# Side-chain swaps in a minibinder against a bacterial oxygenase-domain protein

The binder covers a patch of helices and loops where an exposed tryptophan, a leucine and a phenylalanine lie among prolines, glycines and arginines. This surface belongs to a bacterial ER-bound oxygenase mpaB/mpaB'/Rubber oxygenase catalytic domain-containing protein. The 70-residue minibinder meets it mainly with four strands and a loop.

Target sequence: MPSALEPARRRLARALRDRVAGPDAERRAQAIWLAPGPRRFAPDDPICRVQGHAAMYVGGIRALLLQSLHPLAMAGVGEHSGYRGDPWGRLQRTSEFLAATTFGPVELADRVVERINRVHTTVAGTAPDGRPYAATDPHLLRWVHVAEIDSFLVAHQRYARRPLTPAEADRYVAQAGSVAARLGVVDPPTTTAQLRAELDRFRPELRTTAGARDVARFLLAEPPLPWPARPGFWMLAAGAVELLPPYARGMLDLHLPGPLRRADDLVLGLVAAPLGRLGTAAVRWALGDPTDPRNRAGSSQVPAGSRS

Starting binder: MKLKELIELYDAEPHPAEEALEKLKKQPGFQDYEFFEGQKYYGYSEENKISVIFYNFDGYLYAEKIEYHD

Folding the sequences together gives this model.
Amino acid sequence: MPSALEPARRRLARALRDRVAGPDAERRAQAIWLAPGPRRFAPDDPICRVQGHAAMYVGGIRALLLQSLHPLAMAGVGEHSGYRGDPWGRLQRTSEFLAATTFGPVELADRVVERINRVHTTVAGTAPDGRPYAATDPHLLRWVHVAEIDSFLVAHQRYARRPLTPAEADRYVAQAGSVAARLGVVDPPTTTAQLRAELDRFRPELRTTAGARDVARFLLAEPPLPWPARPGFWMLAAGAVELLPPYARGMLDLHLPGPLRRADDLVLGLVAAPLGRLGTAAVRWALGDPTDPRNRAGSSQVPAGSRS
Amino acid sequence: MKLKELIELYDAEPHPAEEALEKLKKQPGFQDYEFFEGQKYYGYSEENKISVIFYNFDGYLYAEKIEYHD
Repeated sequence: MPSALEPARRRLARALRDRVAGPDAERRAQAIWLAPGPRRFAPDDPICRVQGHAAMYVGGIRALLLQSLHPLAMAGVGEHSGYRGDPWGRLQRTSEFLAATTFGPVELADRVVERINRVHTTVAGTAPDGRPYAATDPHLLRWVHVAEIDSFLVAHQRYARRPLTPAEADRYVAQAGSVAARLGVVDPPTTTAQLRAELDRFRPELRTTAGARDVARFLLAEPPLPWPARPGFWMLAAGAVELLPPYARGMLDLHLPGPLRRADDLVLGLVAAPLGRLGTAAVRWALGDPTDPRNRAGSSQVPAGSRS
Repeated sequence: MKLKELIELYDAEPHPAEEALEKLKKQPGFQDYEFFEGQKYYGYSEENKISVIFYNFDGYLYAEKIEYHD
């Protein structure tokens, strides 16, 4: 049923697809999904359930914020990708990678991994603090990986209607690790317990840097979105900030305003989680139909018919 | 009914999504990946050389795109 909200829905859907997945995102996703060949993962696999869920948008924001706290990982991304003004480009590249490696044919996924590994061999330099970095460094790749899959898993468990069981969550970690191993992550965690231990092990390496603050400011306060799309994005961002570990919120200075600061964790849970659920629902609503069958083909009686 | 016949049936007119997906999932070698909590599915059968994208709207399954492979 079209409604007075349909123009706003279409604008939101376009803005999200263009900014998060890129301007040809639907066409590229369809090309991956329709390509012939056996898939690496079955539909019931936890990795498919997590990576195909709308909560991934919350997870993606959380992952970027958390990943930005490692100075060497941040230097590699920012220096070689034009990162300073393009955290959205990073989200787009991650979305394309996940579509291919999770849902695409094995042959396509292997080519994507090989291409990324080749690009990584050309990415090295010196961080702003003088330390060398390389995109092939297994230690940095491990941080990026564990921060990413923790974020996807936490967002799924909080916002999906059917969260993974503990056994399924361990399988998710192992399955995501199998992809990460092909990108050069040595001995990735295979259980949620190992994942937590790895995140704890990285905590002494995390720093509040100018780059990390720039990511937070650009991503949360200055999204490159049309004004009507910003409230929906801020709901997703609220959900992501709520899911950050308290230490990460502190490091990024993402606290409630003064009088509410002492109740920070409780208030965030009461306010931000419903906003994250609404944002996830809004994304599902907007992306579930780039062309509403009733709008595309007229009334609900119009058959789906042949399509080319 | 075989997979290709079911796909053609569901392409010709919308069907209740739960019933249609249940019948498709019973087809040997057919796999359907769910997106956005059931708003989209892509289906794949290596044996039948077919890939599809289905769209769930208001409880009915529509064929968005169908490709046959060599």

All structures and binding effects described here are computed, and none has been measured. Each variant is made from and compared with the current lead, the best design so far. Swaps are always in the binder.

## Ala12Phe + Tyr44Ile + Lys65Ser

Tyr44, on strand 2, hydrogen-bonds to the backbone of target Gly37, and Lys65, on strand 4, rests on target Leu34. Helical Ala12 has no steady contact. The variant ranks far worse and cannot be placed reliably on the target. Losing the tyrosine's hydrogen bond may contribute, but the three effects cannot be separated.

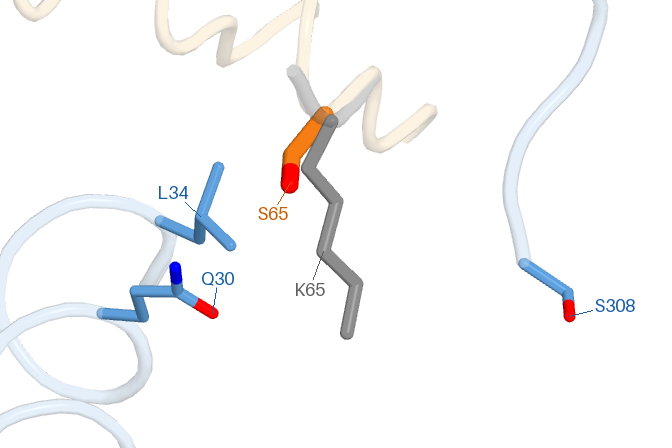
Lys65Ser is overlaid on the earlier pose, with the old side chain gray, the new one orange, and target Gln30, Leu34 and Ser308 blue. Each close-up shows one of several predicted models, with close polar atoms joined by dashes; the discussion ignores those that don't recur across predictions.

## Phe36Leu

Phe36, in the loop after strand 1, lies against target Ala54 and Leu287 and shares a backbone hydrogen bond with target Gly52. With leucine, predicted binding is reduced, and the pose is uncertain. Leucine could make the same backbone bond, so the likely loss is the ring's broad packing surface.

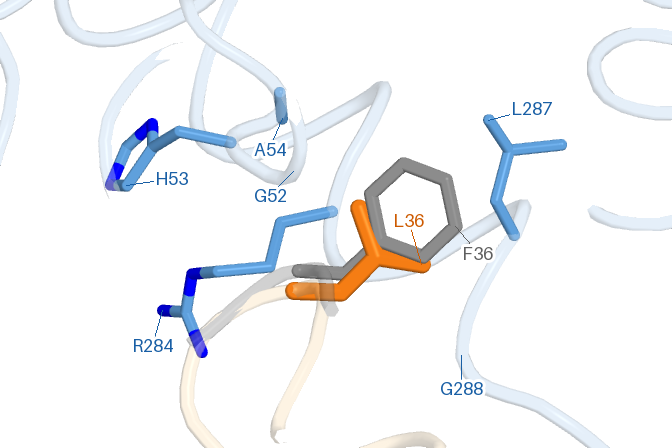
Phe36Leu is shown with target Gly52, His53, Ala54 and Leu287.

## Phe36Thr + Tyr42Val

The same loop phenylalanine changes along with Tyr42 on strand 2, which touches target Trp33 and hydrogen-bonds to target Arg39. The predicted effect is strongly negative, and no dependable pose emerges. Two short, branched side chains probably cannot fill the space of two rings.

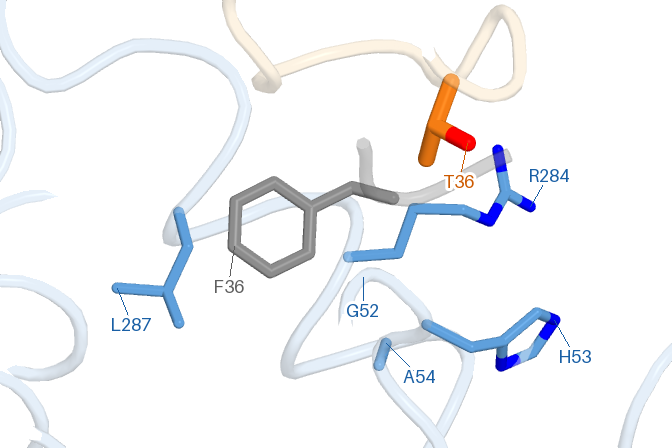
Phe36Thr is overlaid on the earlier pose near target Gly52, Ala54 and Leu287.

## Phe36Leu + Tyr62Phe

Leucine again replaces the ring beside target Ala54, while Tyr62, on strand 4 against target Pro293, loses its hydroxyl. This pair ranks far worse, with its placement unresolved. The drop exceeds that for Phe36Leu alone, suggesting an added cost from Tyr62Phe that the contacts do not explain.

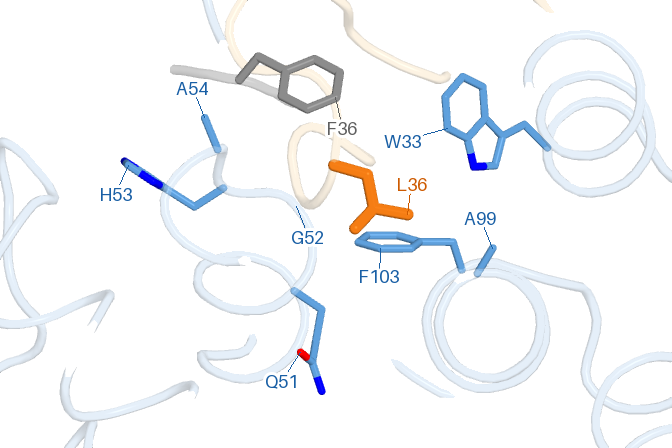
Phe36Leu is overlaid on the earlier pose among target Trp33, Gly52, Ala54 and Phe103.

## Glu37Ile + Tyr44Arg

Loop residue Glu37 forms salt bridges with target Arg161 and Arg284, and hydrogen-bonds to target His53 and the Arg161 backbone. Tyr44 sits on target Gly37. Predicted binding is greatly reduced, and the modelled complex is unreliable. Removing an acid and adding a base plausibly suits this arginine-bearing surface poorly.

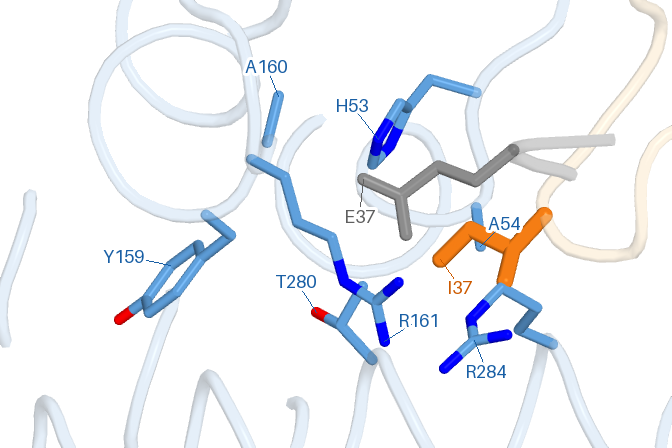
Glu37Ile is overlaid on the earlier pose beside target His53, Arg161 and Arg284.

## Phe35Val + Phe57Glu + Lys65His

Phe35, on strand 1, nestles against target Trp33, Gly52 and Phe103. Phe57, on strand 3, covers target Asp292, Pro293 and Arg294, and Lys65 touches target Leu34. The combination ranks far worse and yields no clear binding mode. Lost aromatic packing is a reasonable explanation, although no single swap can be blamed.

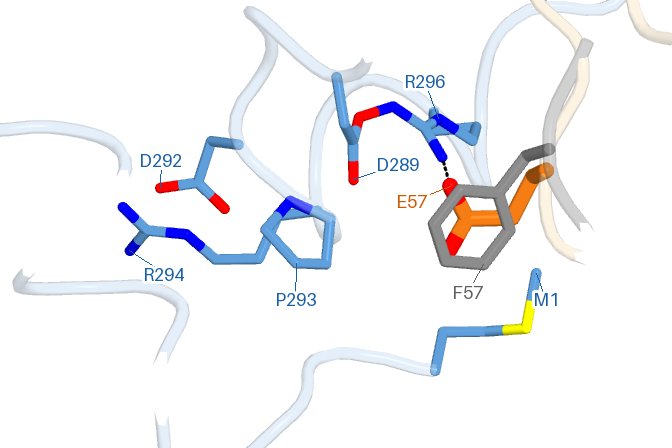
Phe57Glu is shown with target Asp292, Pro293 and Arg294.

## Glu37Ile

Here the only change is to the glutamate that links target His53, Arg161 and Arg284. The predicted effect is strongly negative, leaving no trustworthy pose. This swap is therefore costly even without Tyr44Arg, probably because a hydrocarbon side chain offers neither salt bridges nor hydrogen bonds.

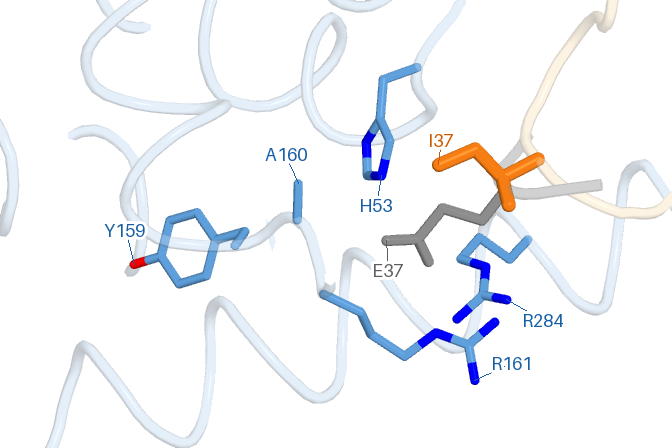
Glu37Ile is shown with target His53, Arg161 and Arg284.

## Glu67Val

Glu67, on strand 4, leans on target Leu34. The variant ranks better and becomes the current lead. Valine keeps that contact, and a nonpolar, strand-favoring residue probably suits the leucine better than an acid does. Elsewhere, binder Glu37 stops packing against target Arg284 but retains the salt bridge.

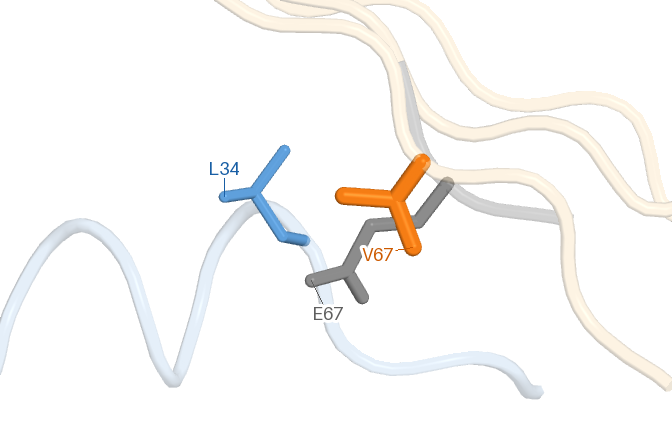
Glu67Val is shown beside target Leu34.

## Asp32Leu + Ala63Val

Asp32, on strand 1, only grazes target Pro43, and Ala63, on strand 4, has no lasting contact in the current lead. Predicted binding is improved, and both swaps are carried forward. Neither new residue gains a contact, though binder Ile53 now settles against target Trp33. The direct contacts do not explain the gain, but both swaps may stabilize the binder's strands.

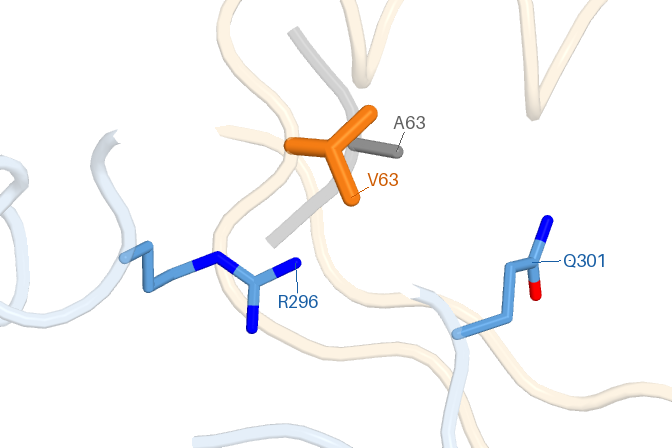
Ala63Val is shown with target Arg296 and Gln301.

## Tyr33Lys + Gln39Asn

Tyr33, on strand 1, fits among target Arg39, Ala42, Pro43, Cys48 and Phe103, and hydrogen-bonds to the backbone of target Phe41. Binder Gln39, on strand 2, touches target Arg284 and Gly288. The variant ranks far worse, and its position is poorly defined. Lysine probably cannot reproduce the ring's fit, though the shorter asparagine may also contribute.

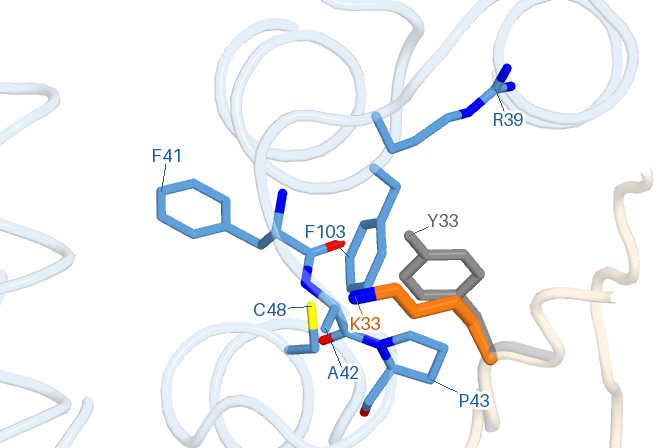
Tyr33Lys is overlaid on the earlier pose among target Arg39, Phe41, Pro43, Cys48 and Phe103.

## Glu13Lys + Tyr42Phe + Val67Ala

Loop residue Glu13 has no regular partner on the target, and Val67 touches target Leu34. In the current lead, Tyr42 lies against target Trp33 and Arg39, hydrogen-bonding to the former's backbone and to the latter. The predicted effect is positive, so all three swaps enter the current lead.

Binder Phe42 gives up the hydrogen bonds, keeps both packing partners and adds target Phe103. Ala67 still reaches target Leu34, while Lys13 makes no steady contact. The ring at position 42 seems to matter more than its hydroxyl, but the gain cannot be assigned to one swap.

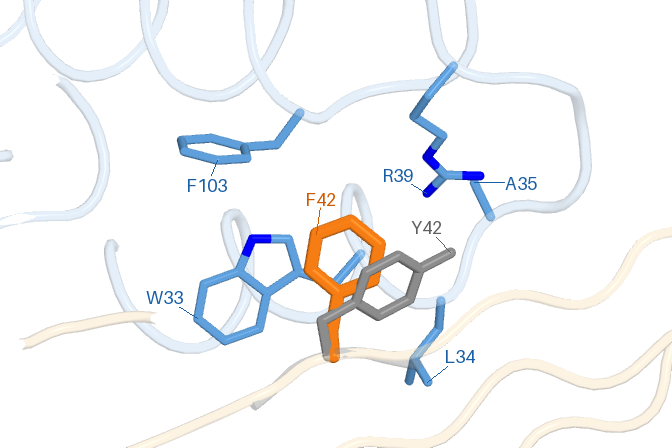
Tyr42Phe is shown with target Trp33, Arg39 and Phe103.

## Leu32Ile

Leu32 makes only glancing contact with target Pro43. Predicted binding is essentially unchanged, and the current lead keeps leucine. Isoleucine brushes the same proline, suggesting that side-chain branching matters little at this edge of the interface.

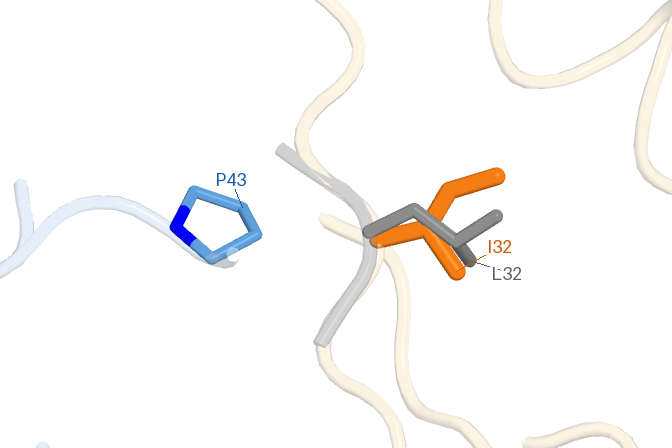
Leu32Ile is shown beside target Pro43.

## Glu37Trp

In the current lead, Glu37 still bonds to target His53, Arg161 and Arg284. With tryptophan, the design ranks far worse. The indole hydrogen-bonds to target His53 and lies against target Thr280 and Arg284, while binder Phe57 picks up target Thr291. However, the salt bridges and the bond to the target's Arg161 backbone disappear. Together with Glu37Ile, this suggests that packing cannot replace negative charge here.

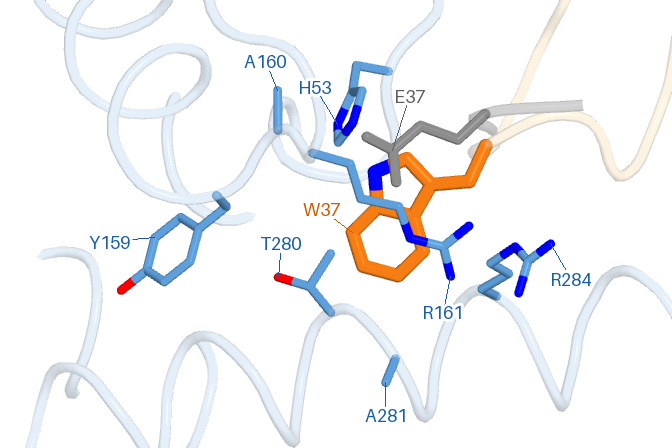
Glu37Trp is shown with target His53, Arg161, Thr280 and Arg284.

## Ile66Met

Ile66, on strand 4, skims target Ser300 and Val302. The variant ranks about the same, and the swap is not kept. Methionine finds no consistent partner, so those light contacts probably contribute little.

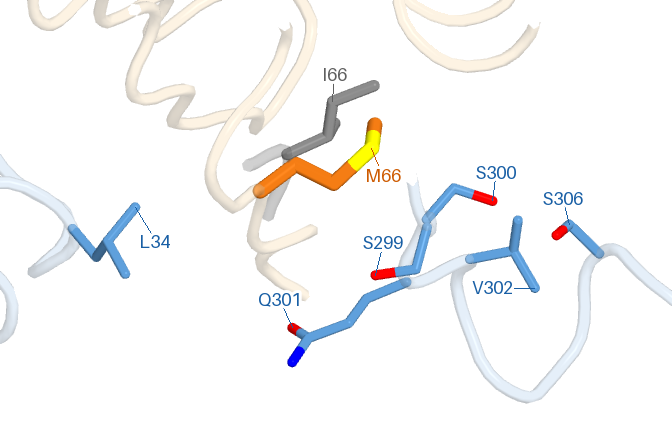
Ile66Met is shown with target Ser300, Gln301 and Val302.

## Glu13Lys + Asp32Leu + Tyr42Phe + Ala63Val + Glu67Ala

The best design overall carries these five swaps. It ranks far better than the starting binder, and its interface is predicted with confidence.

Final binder: MKLKELIELYDAKPHPAEEALEKLKKQPGFQLYEFFEGQKYFGYSEENKISVIFYNFDGYLYVEKIAYHD

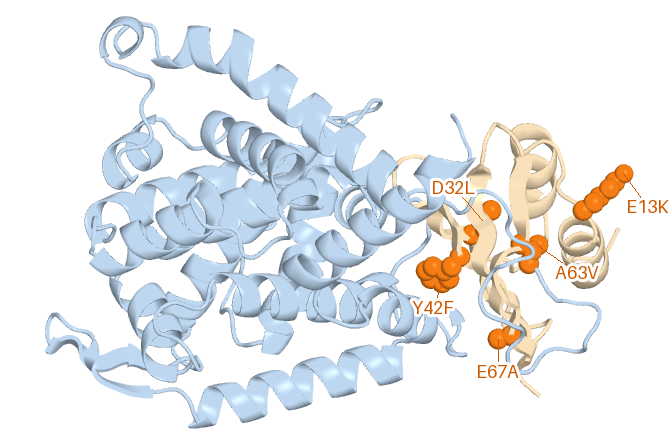
The final complex shows the target in pale blue and the binder in pale orange, with side chains that differ from the start as orange spheres.

## What the target wants from a binder

The predictions favor an aromatic cluster beside an acidic anchor. Binder Tyr33, Phe35 and Phe42 together cover target Trp33, Arg39 and Phe103, while binder Phe36 lies along target Gly52 to Ala54. Binder Glu37 supplies the charge that pairs with target Arg161 and Arg284. Single swaps support the ring at 36 and the acid at 37, whereas evidence for the other rings, including binder Tyr44, comes from combined swaps.

Beside target Leu34, the predictions favor a small nonpolar residue, valine or alanine, at binder position 67. Nonpolar residues at binder positions 32 and 63 are favored as a pair, and positions 32 and 66 tolerate conservative changes. The swaps to avoid are those that remove the charge at 37 or trade the interface rings for smaller or charged side chains.